The target is a winged helix-turn-helix domain-containing protein from Acetobacteraceae: MPRLTFGQIQLDSETQILSTPRGSVRLAKNDFLVMQAIMRRNGRLASVSEIAEEVWQYPRNEPEFSSVAVRRSIKKLRGFMELTVGSQCAIRCERDCGYYLVDERREMTAVENVA

The starting binder is a nanobody, numbered sequentially along its chain: QVQLQESGGGLVQPGGSLRLSCAASGFTFSSYHMYWVRQAPEKGLEWVSTIFYSGDSTYYKDSVKGRFTVSRDNAKNTLYLQMNSLKPEDAAQYYCAKGIIVDGLGGGSELNFDYRGQGTQVTVSS

Predicted starting complex, target first:
Amino acid sequence: MPRLTFGQIQLDSETQILSTPRGSVRLAKNDFLVMQAIMRRNGRLASVSEIAEEVWQYPRNEPEFSSVAVRRSIKKLRGFMELTVGSQCAIRCERDCGYYLVDERREMTAVENVA
Amino acid sequence: QVQLQESGGGLVQPGGSLRLSCAASGFTFSSYHMYWVRQAPEKGLEWVSTIFYSGDSTYYKDSVKGRFTVSRDNAKNTLYLQMNSLKPEDAAQYYCAKGIIVDGLGGGSELNFDYRGQGTQVTVSS
Repeated sequence: MPRLTFGQIQLDSETQILSTPRGSVRLAKNDFLVMQAIMRRNGRLASVSEIAEEVWQYPRNEPEFSSVAVRRSIKKLRGFMELTVGSQCAIRCERDCGYYLVDERREMTAVENVA
Repeated sequence: QVQLQESGGGLVQPGGSLRLSCAASGFTFSSYHMYWVRQAPEKGLEWVSTIFYSGDSTYYKDSVKGRFTVSRDNAKNTLYLQMNSLKPEDAAQYYCAKGIIVDGLGGGSELNFDYRGQGTQVTVSS
């Protein structure tokens, strides 16, 4: 599918544009691939190694390089999302496991979520 | 050249309704997300609403959800904002804006809107 949607954000695979309610950015290739790997999981956890393999297709013999690069991309993506989406849609970290998207509207509907 | 012309503002009582229009020209309207922003005296520019280029996704500032409805007619190059249940805090100069797509992460610290019209004044009397 050329467009991935999660909550209030859309990622266009053809243009590499990440669109949010308050802004859009054309992502550089690696940032795009990191975001795509996370969005394809639709809220499920994406481990750092899974993201790295999708972005660089590296064998596991260089995990430290890939791990650092993934974390750098996530930091930049979070900064953009905080400015343009706020707390309503975020990339969360499961310590030592990976990253996943949350949509506060989904979680508030379940009444089990932190706001 | 991008041209945006807002209209439909006026004076209404609290609880009243207004429908704003924005006539766009000089760009391929159907290819851009469009925005409503507003500015009250002694305040900065405030985001109000967004509609994606296809019209299939709309977003609102929390304080206007359920009261305002953004829409677009891509055949007429026109953006609309239906404002119901108006409150004194909604009083402002309203502008429509074309989205600006920033290249690469880390460059933007502010919302990127291209607003060029004179805006249209919404006044809510007490």

The site centres on two target strands and the turn between them, which includes Pro21 and Arg22. The nanobody's CDR1, CDR2 and framework gather around this turn and the preceding strand. CDR3 pairs backbone to backbone with target Ser24 and Arg26 and reaches toward the neighbouring helices. All structures here are modelled, so every effect on binding is a prediction, not a measurement. Each mutant is built on and compared with the baseline, the best design so far.

The first mutant is Thr50Asn + Tyr59Ser + Phe113Leu. In CDR2, Thr50 lies against target Pro21 and hydrogen-bonds to its backbone, and Tyr59 covers target Gln8 and Pro21. In CDR3, Phe113 grazes target Arg22. The predicted strength of binding shrinks. No reliable pose emerges; a looser hold on Pro21 is plausible, but the three effects cannot be separated.

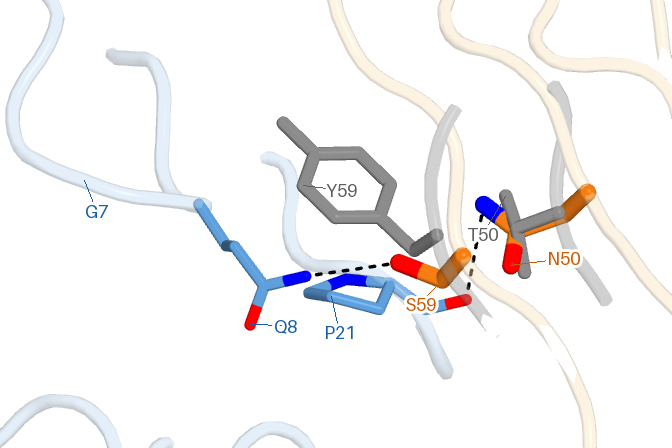
Tyr59Ser and Thr50Asn beside target Gly7, Gln8 and Pro21, with old side chains gray, new ones orange and target residues blue. Only one of the repeated predictions is pictured each time, with dashes for its possible hydrogen bonds; only those that persist from model to model count as bonds in the text.

Leu105Trp alters a CDR3 residue nestled among target Val25, Leu27, Asp31, Lys76, Leu77 and Phe80. Modelled binding under this mutation is impaired. The complex cannot be placed with confidence, and the likely reason is that an indole is too bulky for a largely nonpolar pocket that accommodates leucine.

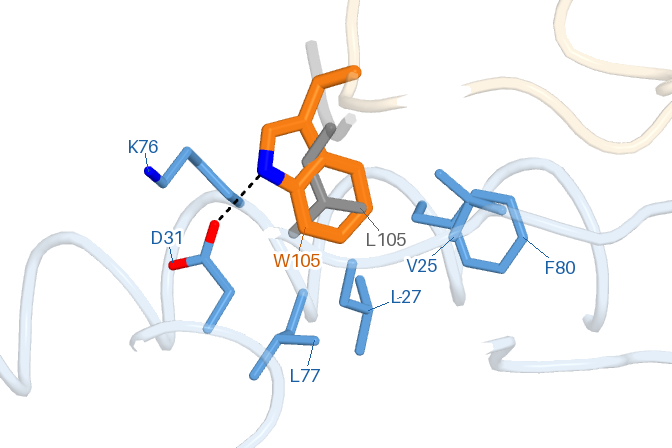
Leu105Trp among target Val25, Leu27, Asp31, Lys76, Leu77 and Phe80.

Phe52Thr + Tyr59Thr replaces two CDR2 rings, the first resting on target Gln10, Ser19 and Thr20, the second on target Gln8 and Pro21. Against the baseline, this mutant loses on predicted affinity. Its pose is uncertain, but short threonines probably cannot cover the surface that the rings do.

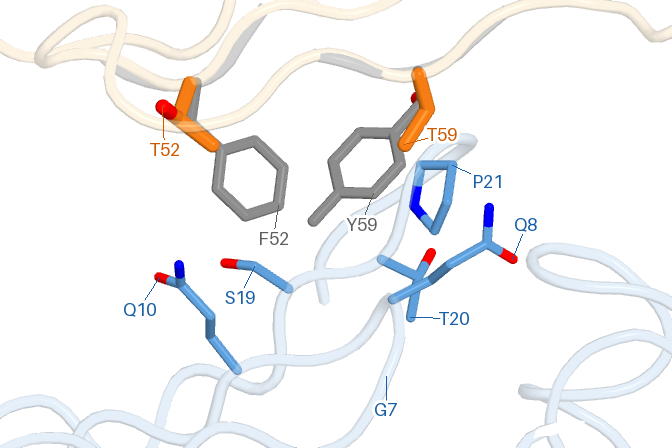
Phe52Thr + Tyr59Thr laid onto the baseline pose, near target Gln8, Gln10, Ser19, Thr20 and Pro21.

In Tyr53Phe + Ser109Val, the original CDR2 tyrosine hydrogen-bonds to target Arg3, and the CDR3 serine brushes target Leu83. The computed strength of binding persists at about the same level, and the baseline stays. Phe53 hardly reaches Arg3, while Val109 meets target Phe80. The lost bond and the new contact may cancel, or both may matter little.

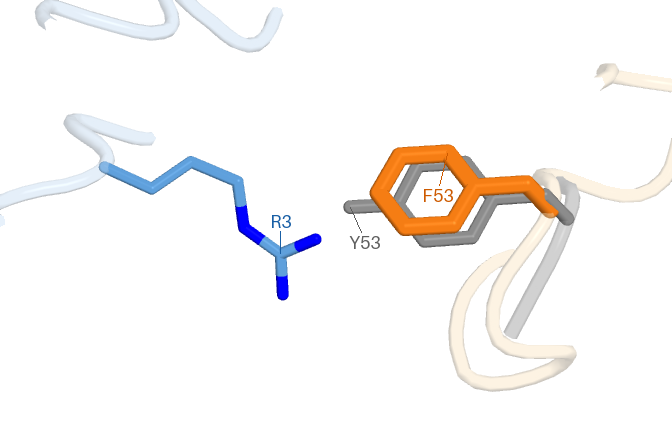
Tyr53Phe beside target Arg3.

Tyr35Met changes a CDR1 residue that leans on target Arg22. Predicted binding is improved, and the mutant becomes the baseline. Met35 leans on the same arginine, so the contacts do not explain the gain. A slimmer, flexible side chain may simply fit better beside the turn.

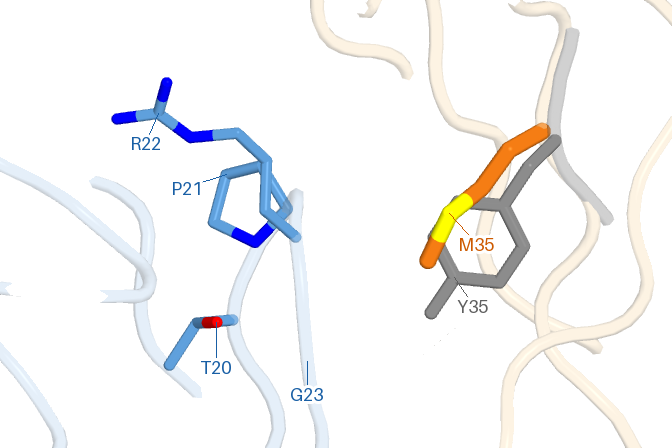
Tyr35Met beside target Thr20, Pro21, Arg22 and Gly23.

His33Leu + Ile100Lys + Glu110Pro spans CDR1 and CDR3. His33 hydrogen-bonds to target Ser19, Ile100 skims target Ser24, and Glu110 has no lasting partner. The mutant wins on computed affinity, and all three mutations carry forward. Pro110 now rests on target Leu83, while Leu33 only brushes target Thr20 and Ser24, and Lys100 still skims Ser24. Binder Tyr53 takes over the bond to Ser19, and framework Trp47 leaves target Pro21. Proline may help by adding nonpolar contact and stiffening the loop, though its share is not isolated.

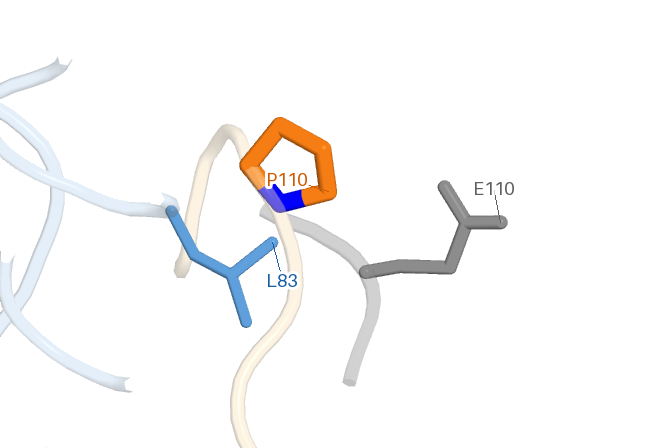
Glu110Pro beside target Leu83, with the old binder laid onto the new pose.

Thr50Val + Ser109Leu changes the threonine bonded to the backbone of target Pro21 and a serine that now makes no consistent contact. The expected strength of binding shrinks sharply, and no dependable pose is found. Valine matches threonine in shape but has no hydroxyl, which points to the lost hydrogen bond, although Leu109 may contribute.

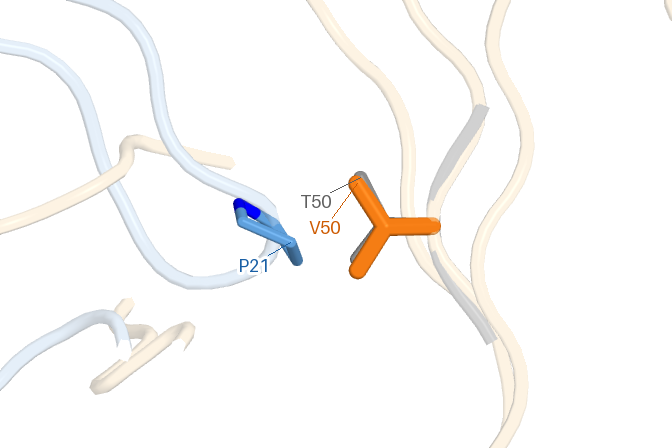
Thr50Val laid onto the baseline pose, beside target Pro21.

Ile101Glu concerns a CDR3 side chain lying against target Ile17 and Arg26. Modelled binding is severely impaired, and the arrangement of the complex is unresolved. Glutamate could in principle pair with the arginine, but burying a charge beside Ile17 probably costs more than such a pair would return.

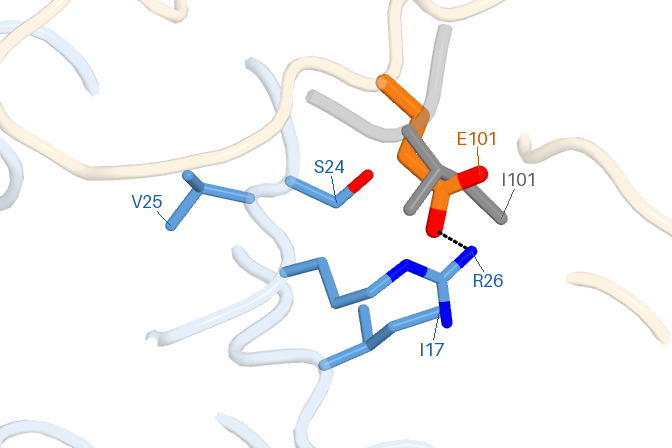
Ile101Glu near target Ile17, Ser24, Val25 and Arg26.

Thr50Tyr puts an aromatic ring where threonine touches and hydrogen-bonds to target Pro21. Against the baseline, it loses heavily on predicted affinity. There is no trustworthy pose to inspect, but tyrosine presumably holds its hydroxyl too far out to make the same bond, and its ring may crowd the turn.

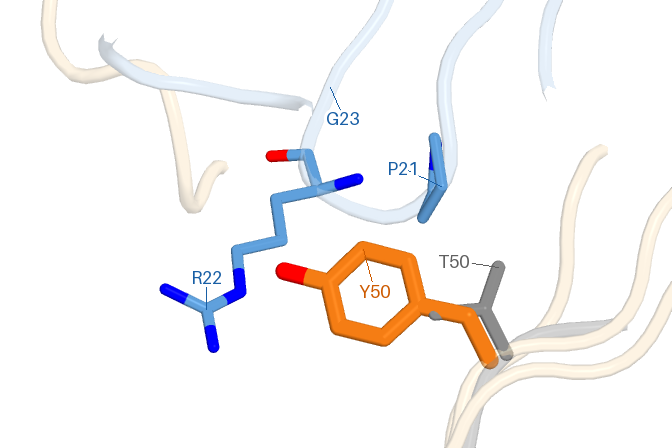
Thr50Tyr near target Pro21, Arg22 and Gly23.

Thr50Trp exchanges the same partner of target Pro21 for tryptophan. The computed strength of binding falls steeply, again without a settled pose. Taken with asparagine, valine and tyrosine, this suggests that the position needs both small size and a precisely placed hydroxyl.

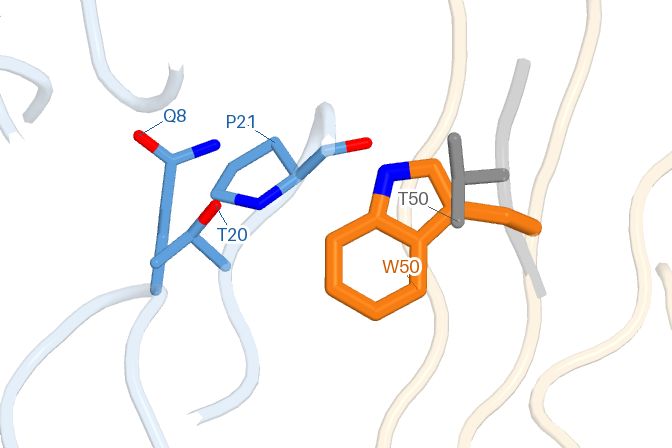
Thr50Trp near target Gln8, Thr20 and Pro21.

In Phe52Trp + Val102Phe, the original phenylalanine covers target Gln10, Ser19 and Thr20, and the CDR3 valine pairs through its backbone with target Ser24 and Arg26. Binding is predicted to improve, and both mutations join the baseline. Trp52 keeps the old contacts and extends to target Gln8 and Ile9. Phe102 retains the pairing and adds contact with target Val25. Binder Lys100 gains a backbone hydrogen bond to Ser24 and binder Asn112 a bond to the backbone of target Arg22, while binder Asp103 loses its salt bridge to Arg26. The larger side chains probably bury more of the strands, though neither can be credited alone.

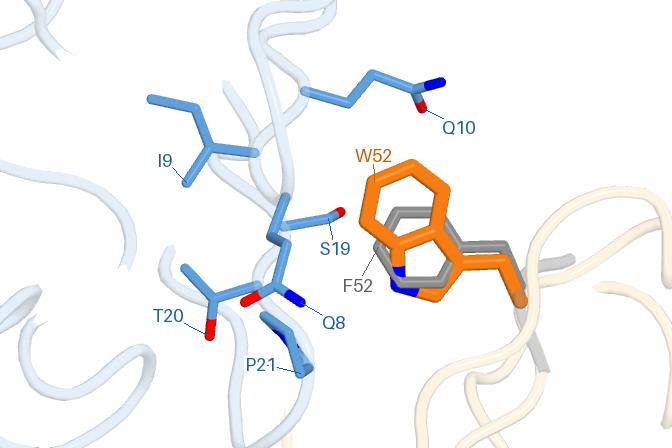
Phe52Trp against target Gln8, Ile9, Gln10, Ser19, Thr20 and Pro21.

Met35Tyr + Asn112Ser alters two neighbours of the turn. Met35 by now only grazes target Pro21 and Arg22, whereas Asn112 in CDR3 hydrogen-bonds to the Arg22 backbone and sits against target Gly23. The mutant loses on modelled affinity by a wide margin. Tyr35 touches the turn only lightly, Ser112 has no stable contact, and Lys100 loses its bond to target Ser24. Trp52 also slips off target Thr20. The Asp103 salt bridge returns and Pro110 reaches target Phe80 and Thr84, but these gains apparently cannot offset a loosened turn.

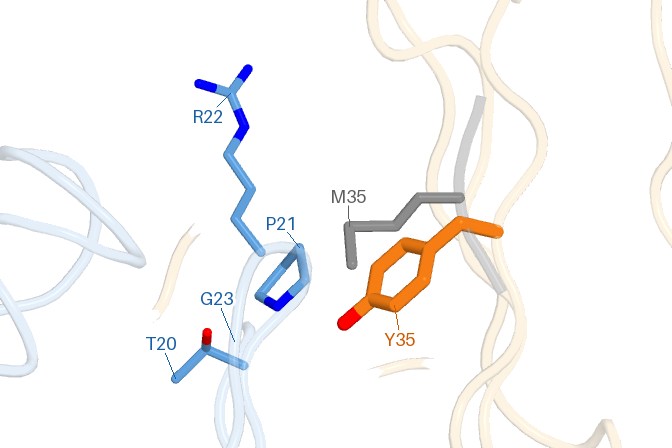
Met35Tyr near target Thr20, Pro21, Arg22 and Gly23.

Ile101Pro + Ser109Gly lies within CDR3, where Ile101 now contacts target Ile17 and Val25, and Ser109 skims target Leu83 and Thr84. The predicted strength of binding shrinks greatly, leaving no credible pose. Proline may distort the stretch that pairs with the target strand, and glycine may slacken the loop.

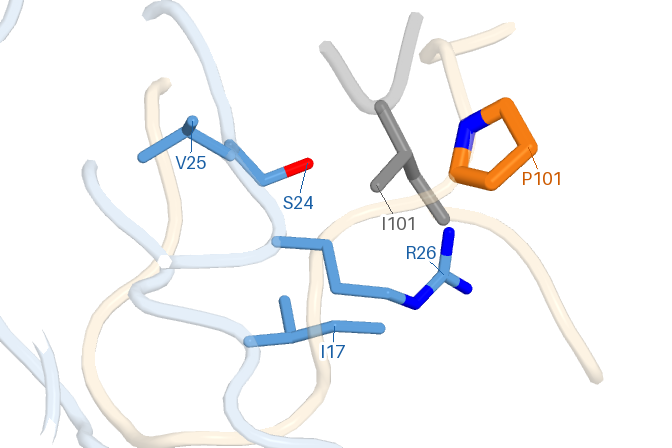
Ile101Pro laid onto the baseline pose, near target Ile17, Ser24, Val25 and Arg26.

Tyr53Leu + Ile101Val replaces the tyrosine that touches and hydrogen-bonds to target Ser19, and the isoleucine on target Ile17 and Val25. Computed binding is strongly impaired. Leu53 finds no steady partner, while Val101 keeps both contacts and adds target Ser24 and Arg26. Binder Leu111 meets target Arg22, but Trp52 leaves target Gln8 and the Lys100 bond disappears. Losing the hold on Ser19 seems the likelier cause, though valine may also shift the loop.

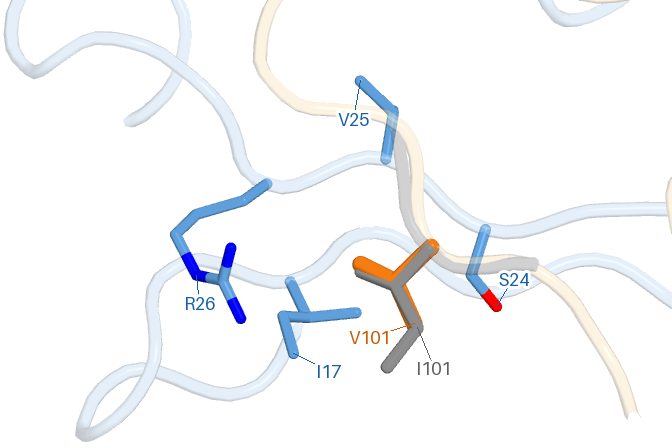
Ile101Val near target Ile17, Ser24, Val25 and Arg26.

Met35Tyr alone changes the methionine that grazes target Pro21 and Arg22. Against the baseline, it falls far behind on predicted affinity. Tyr35 and binder Leu111 both press on Arg22, yet Asn112 loses its side-chain bond to that residue's backbone, and Lys100 its bond to target Ser24. Tyrosine is thus enough for a large loss without Asn112Ser, perhaps because its ring nudges the turn away from CDR3.

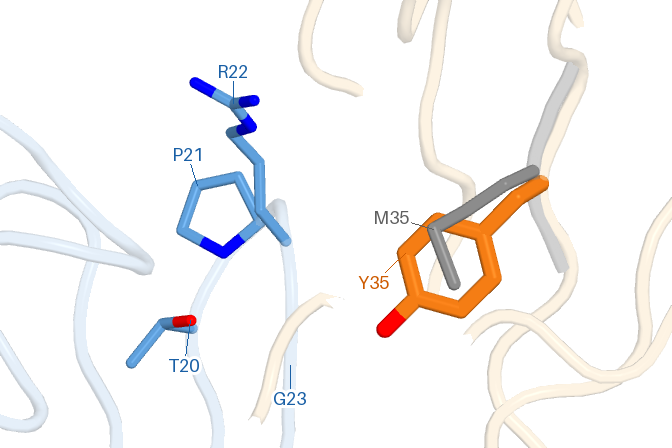
Met35Tyr beside target Thr20, Pro21, Arg22 and Gly23.

Tyr59Val + Phe102Glu + Leu105Ile involves the ring over target Gln8 and Pro21, the strand-pairing residue on target Val25, and the leucine in the pocket beside the helices. The expected strength of binding drops sharply, and the pose is undetermined. Lost aromatic cover, a charge next to Val25 and altered branching in the pocket could each contribute.

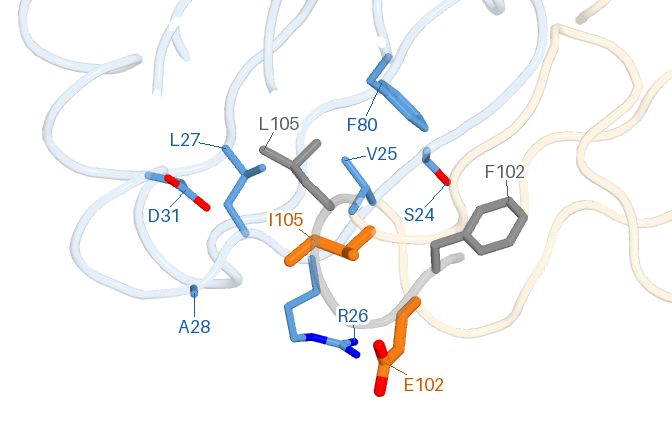
Leu105Ile and Phe102Glu laid onto the baseline pose, near target Val25, Arg26, Leu27, Asp31 and Phe80.

The best design overall carries His33Leu + Tyr35Met + Phe52Trp + Ile100Lys + Val102Phe + Glu110Pro: QVQLQESGGGLVQPGGSLRLSCAASGFTFSSYLMMWVRQAPEKGLEWVSTIWYSGDSTYYKDSVKGRFTVSRDNAKNTLYLQMNSLKPEDAAQYYCAKGKIFDGLGGGSPLNFDYRGQGTQVTVSS

It is predicted to bind far better than the start, with moderate confidence in the modelled interface. Framework Lys65 lies close to target Arg105, a possible source of repulsion.

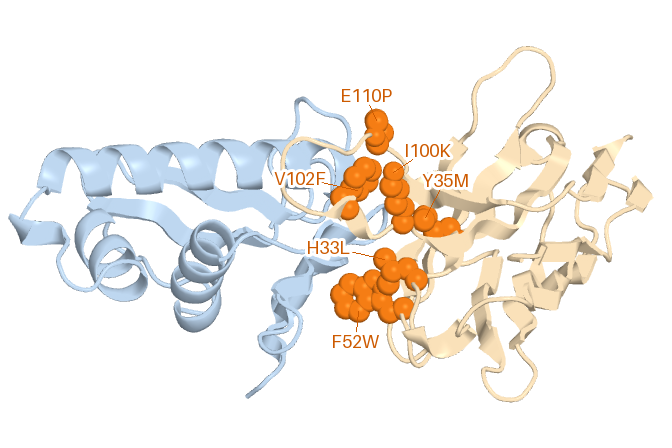
The final complex, with the target pale blue, the binder pale orange and side chains that differ from the start as orange spheres.

The predictions favor a binder that fits closely around the target's turn and covers the adjoining strands. In CDR2, that means the small, hydrogen-bonding Thr50 at target Pro21, broad aromatic rings at 52 and 59, and Tyr53 at target Ser19. In CDR3, it means backbone pairing through Phe102 and Gly104, nonpolar side chains at 101 and 102, Leu105 in the pocket, Asn112 bonded to the turn, and perhaps Pro110 on target Leu83. At binder position 35, flexible methionine is preferred to tyrosine. The clearest things to avoid are aromatic bulk at 50, tryptophan at 105 and a negative charge at 101. Combined mutants also argue against proline at 101 and against removing the CDR2 rings.